User: The target is a putative pilin chaperone from Klebsiella.

Target sequence: MAAEKIAAEKALSWALAPTGNGLRVSNASARYITIDSITLNGQKHAAGMVAPFSSLEIAPKGVALRTLPAKFSFTTINDYGAVVNHNYPQ

Starting nanobody, numbered sequentially: QVQLVESGGGVVQTGDSLMLSCTVSGHTSSIVGAGWFRQTPRKQREFVAAISIITGEAIYGNSVKGRFTVSRDNAKNMVYLRMNSLKPEDTAVYFCAVLAPSGSGTSGSGGFDYWGQGTQVTVSS

Model: All structures and outcomes here are computed predictions, with no experimental confirmation.

User: What does E57D/F112Y do to the nanobody?

Model: In CDR2, E57 packs against target A30 and hydrogen-bonds to its backbone; in CDR3, F112 meets target F53. The mutant is predicted to be severely damaging, with no reliable pose. The shorter acid or added hydroxyl could be responsible.

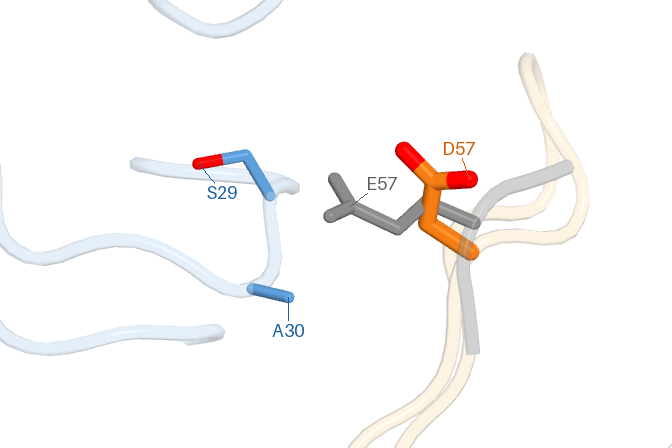
E57D near target S29 and A30, with the old side chain gray, the new orange and target residues blue. Dashes in these pictures mark polar contacts in a single prediction; only those that persist from model to model count as bonds in the text.

User: What about P101L/D113E?

Model: In CDR3, P101 touches target S13 and S26 and bonds through its backbone to R24, which also forms a salt bridge with binder D113. This pair underperforms in silico. L101 meets target S13, W14 and A15, and E113 keeps the bridge, but binder G108 and S109 lose hydrogen bonds, suggesting a displaced loop.

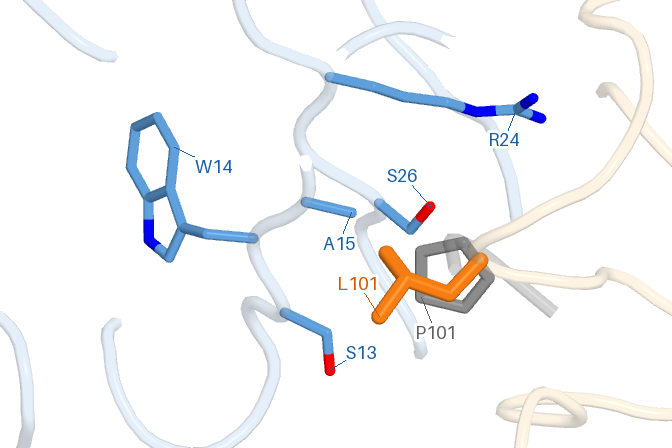
P101L beside target S13, W14, A15, R24 and S26.

User: And S104L/T106H?

Model: Neither CDR3 residue contacts the target steadily. The mutations are predicted to be tolerated, without benefit, so the parent sequence stays. The larger side chains also find no lasting partner, which may explain it.

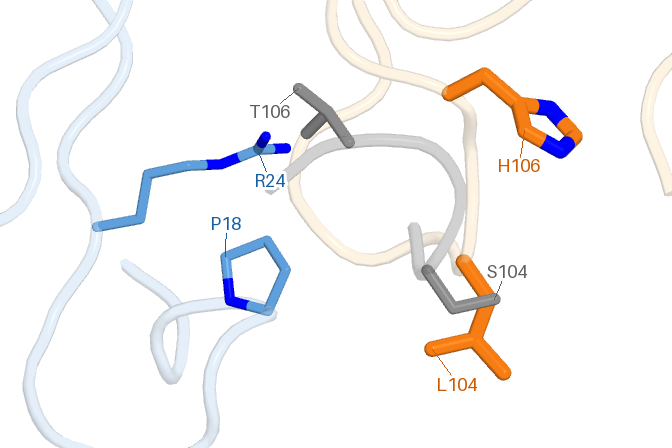
S104L/T106H with target P18 and R24.

User: How does T55I/S107L fare?

Model: T55 in CDR2 grazes target K10 and A28; S107 in CDR3 grazes target P18 and E57. The mutant is predicted to bind better and becomes the parent sequence. I55 packs against target I6, A11 and S29, and binder E57 gains a salt bridge to target R31. L107 only brushes target R24, so hydrophobic packing at 55 seems the likelier cause, though neither mutation is tested alone.

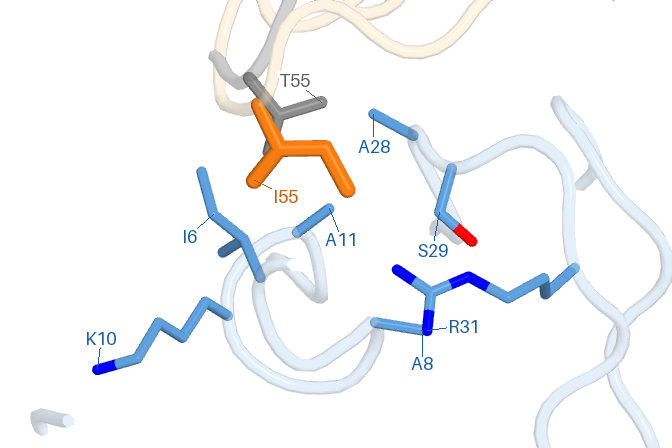
T55I among target I6, K10, A11, S29 and R31.

User: What happens with V32Y/D113S?

Model: V32 in CDR1 rests on target A28, while D113 pairs with target R24. Predicted binding is much worse, and no trustworthy pose emerges. Tyrosine may crowd the interface, and serine lacks the charge that complements arginine.

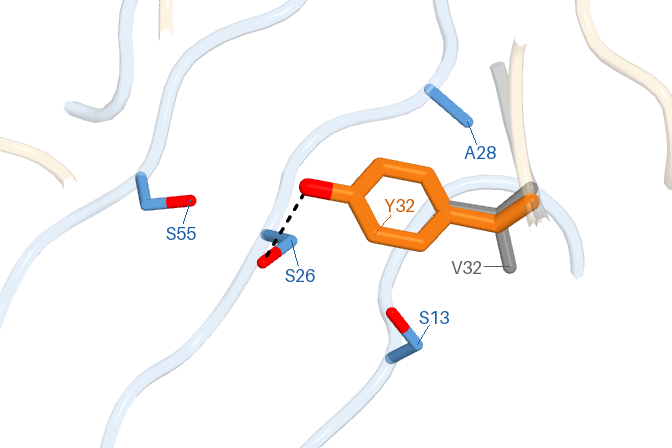
V32Y near target S13, S26, A28 and S55.

User: And P101A/G103V?

Model: P101 now lies against target R24 and S26, while G103 has no steady partner. This mutant outperforms the parent sequence in silico and replaces it. V103 packs against target P18 and R24, and the backbones of binder A100 and A101 hydrogen-bond to that arginine. Removing proline may let CDR3 settle while valine adds nonpolar contact.

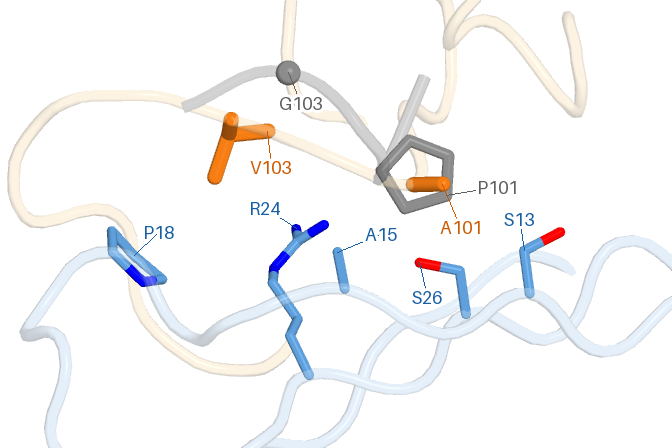
P101A/G103V with target P18, R24 and S26.

User: What does A50P/S52V do?

Model: Both CDR2 residues touch target F53, and S52 also contacts target A28, hydrogen-bonding to its backbone. The pair is predicted to be highly damaging, leaving the pose uncertain. Valine lacks serine's hydroxyl, and proline may distort the backbone.

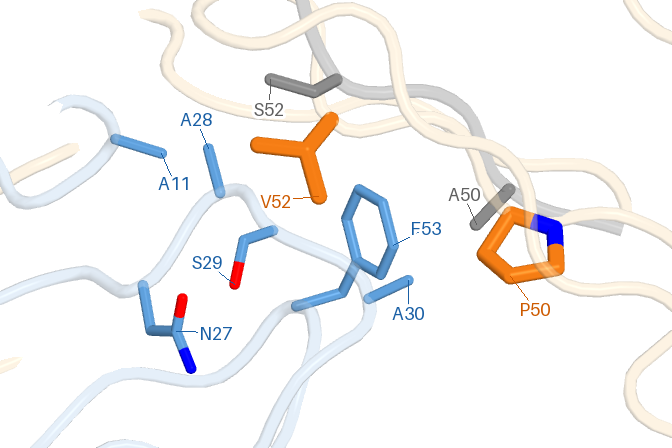
A50P/S52V laid onto the parent's pose, near target A28 and F53.

User: How about I55A/G105A?

Model: I55 covers target I6, K10 and A11, whereas G105 skims target P18. The mutant is predicted to bind worse. A105 still skims P18, but A55 retains only I6, and binder E57 loses its hydrogen bond and salt bridge. A larger side chain at 55 plausibly steadies CDR2.

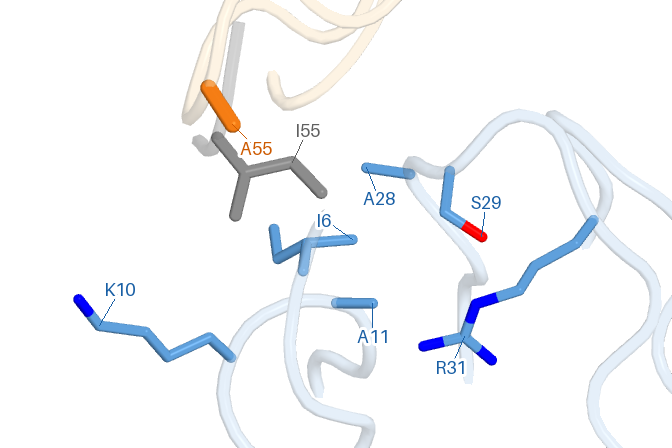
I55A beside target I6, K10 and A11.

User: And V32I/S109F?

Model: V32 touches target A28, and S109 in CDR3 hydrogen-bonds to the backbone of target E57. In silico, this one underperforms. I32 adds contact with target S13, but F109 has no stable partner, so the lost hydrogen bond may outweigh the extra packing.

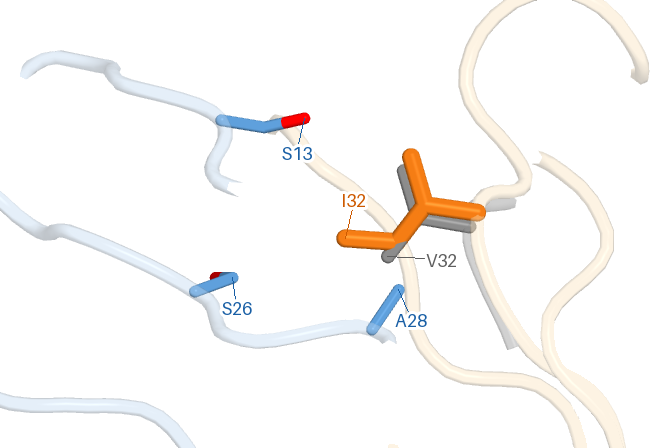
V32I with target S13, S26 and A28.

User: What comes of S52M/F112I?

Model: Both residues contact target F53, with S52 also bonding to target A28. Modelled binding is far worse, without a dependable pose. Methionine may be too long for serine's site, and isoleucine gives up aromatic packing.

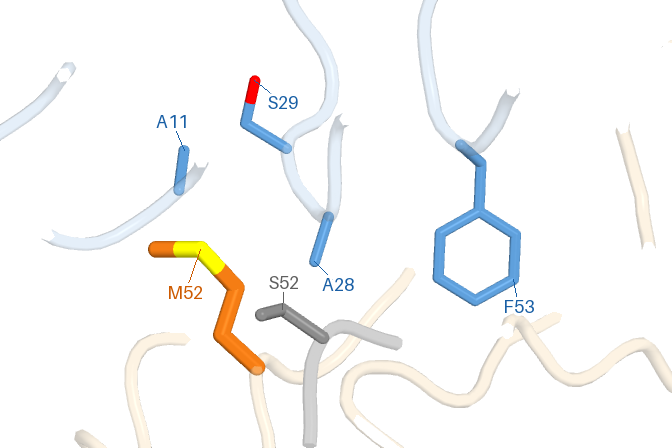
S52M near target A11, A28, S29 and F53.

User: What about A100N/G105Y?

Model: The A100 backbone hydrogen-bonds to target R24 and S26, while G105 lightly touches target P18. The mutant underperforms badly in silico. N100 loses steady contact, neighbouring A101 loses its bond to target R24, and Y105 merely brushes P18. The added bulk may unseat the loop.

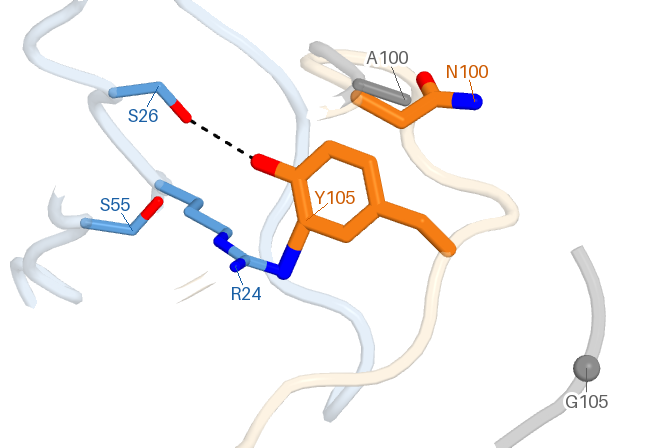
A100N/G105Y near target R24, S26 and S55, with the old binder laid onto the new pose.

User: And S52T/L99I?

Model: S52 and CDR3's L99 both sit against target A28 and F53, with L99 also reaching target S54. These mutations are predicted to be strongly damaging, and no convincing pose results. Both introduce branching next to the backbone, which this patch may not accommodate despite the similar chemistry.

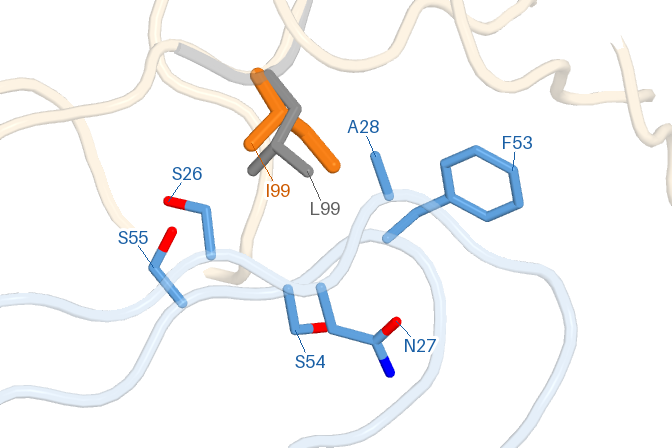
L99I laid onto the parent's pose, beside target A28, F53 and S54.

User: How does I54V/L99A do?

Model: I54 in CDR2 contacts target A11, and L99 spans target A28, F53 and S54. The mutant is predicted to bind much worse and cannot be placed reliably. Shortening both side chains probably leaves gaps in the packing.

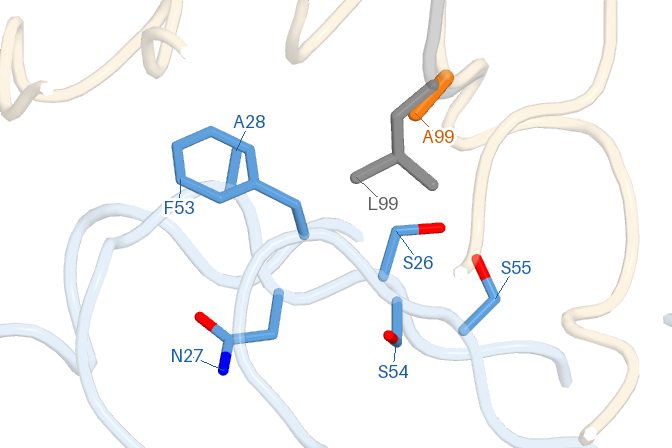
L99A laid onto the parent's pose, near target A28, F53 and S54.

User: What does A58Y/T106G do?

Model: A58 in CDR2 grazes target A30, and T106 has no consistent contact. The pair is predicted to be advantageous and is carried forward. Y58 still only grazes A30, and G106 brushes target P18 and T19, but the binder's G108 backbone gains hydrogen bonds to target R24 and E57. Glycine's flexibility might allow this, although tyrosine could also contribute.

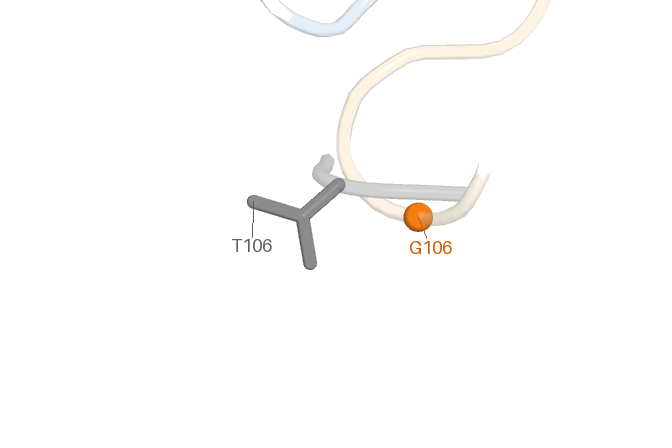
T106G, with no target residue close enough to draw.

User: And L107I/F112L?

Model: L107 skims target P18 and R24, while F112 leans on target F53. The mutant falls far below the parent sequence in silico. I107 brushes P18 and L112 still meets F53, yet binder E57 leaves target A30 and binder G108 loses its bond to target E57. The local contacts do not readily explain these wider losses.

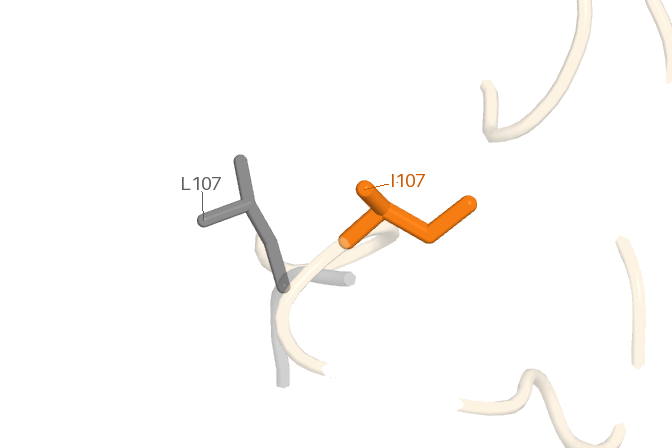
L107I, with no target residue within drawing range.

User: What about G108L/F112L?

Model: The G108 backbone bonds to target R24 and E57, and F112 contacts target F53. The predicted effect is severely damaging. Neither leucine holds a steady contact, while binder V103 loses its packing and S109 its hydrogen bond. The loop may need glycine's geometry, though F112L appears in the previous mutant too and may share responsibility.

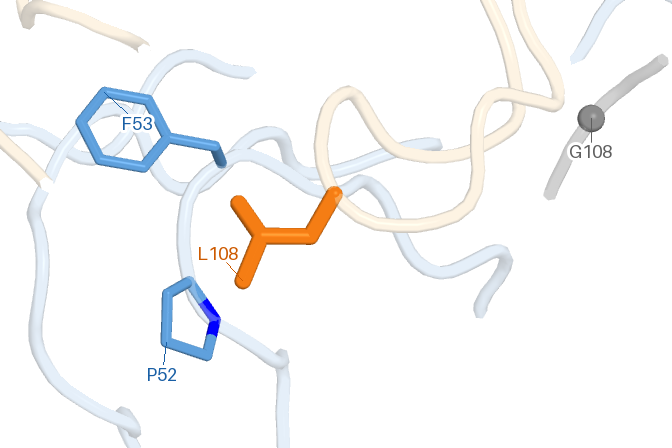
G108L with target P52 and F53, the old binder laid onto the new pose.

User: Which design comes out best overall?

Model: T55I/A58Y/P101A/G103V/T106G/S107L is predicted to bind far better than the start, with a confidently modelled interface.

Final sequence: QVQLVESGGGVVQTGDSLMLSCTVSGHTSSIVGAGWFRQTPRKQREFVAAISIIIGEYIYGNSVKGRFTVSRDNAKNMVYLRMNSLKPEDTAVYFCAVLAASVSGGLGSGGFDYWGQGTQVTVSS

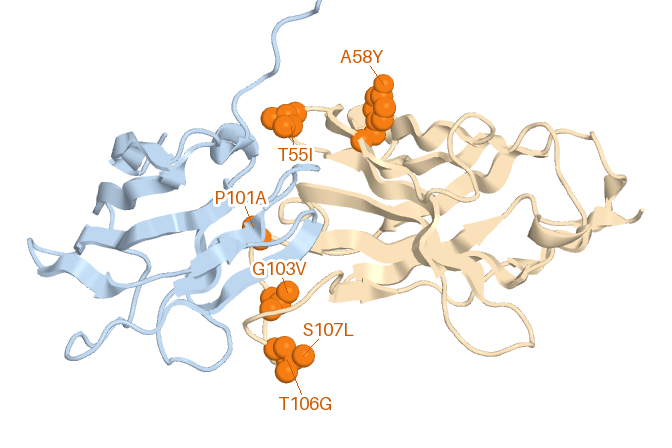
The final complex, with the target pale blue, the binder pale orange and mutated side chains as orange spheres.

User: What does this target want from a binder?

Model: The predictions favor surrounding target A28 and F53 with binder V32, A50, S52, I59, L99 and F112, keeping small residues at 50 and 52, leucine at 99 and phenylalanine at 112. They also favor hydrophobic side chains at 55, against target I6, K10 and A11, and at 103, against target P18 and R24.

Acidic binder residues 57 and 113 complement target R31 and R24. CDR3 appears to hydrogen-bond best with alanines at 100 and 101, glycines at 106 and 108, and serine at 109.

The predictions disfavor reshaping the cluster around target F53, shrinking binder residue 55, enlarging 100 or 108, and removing polar anchors. Because the mutations come in pairs, each single-position preference remains an inference.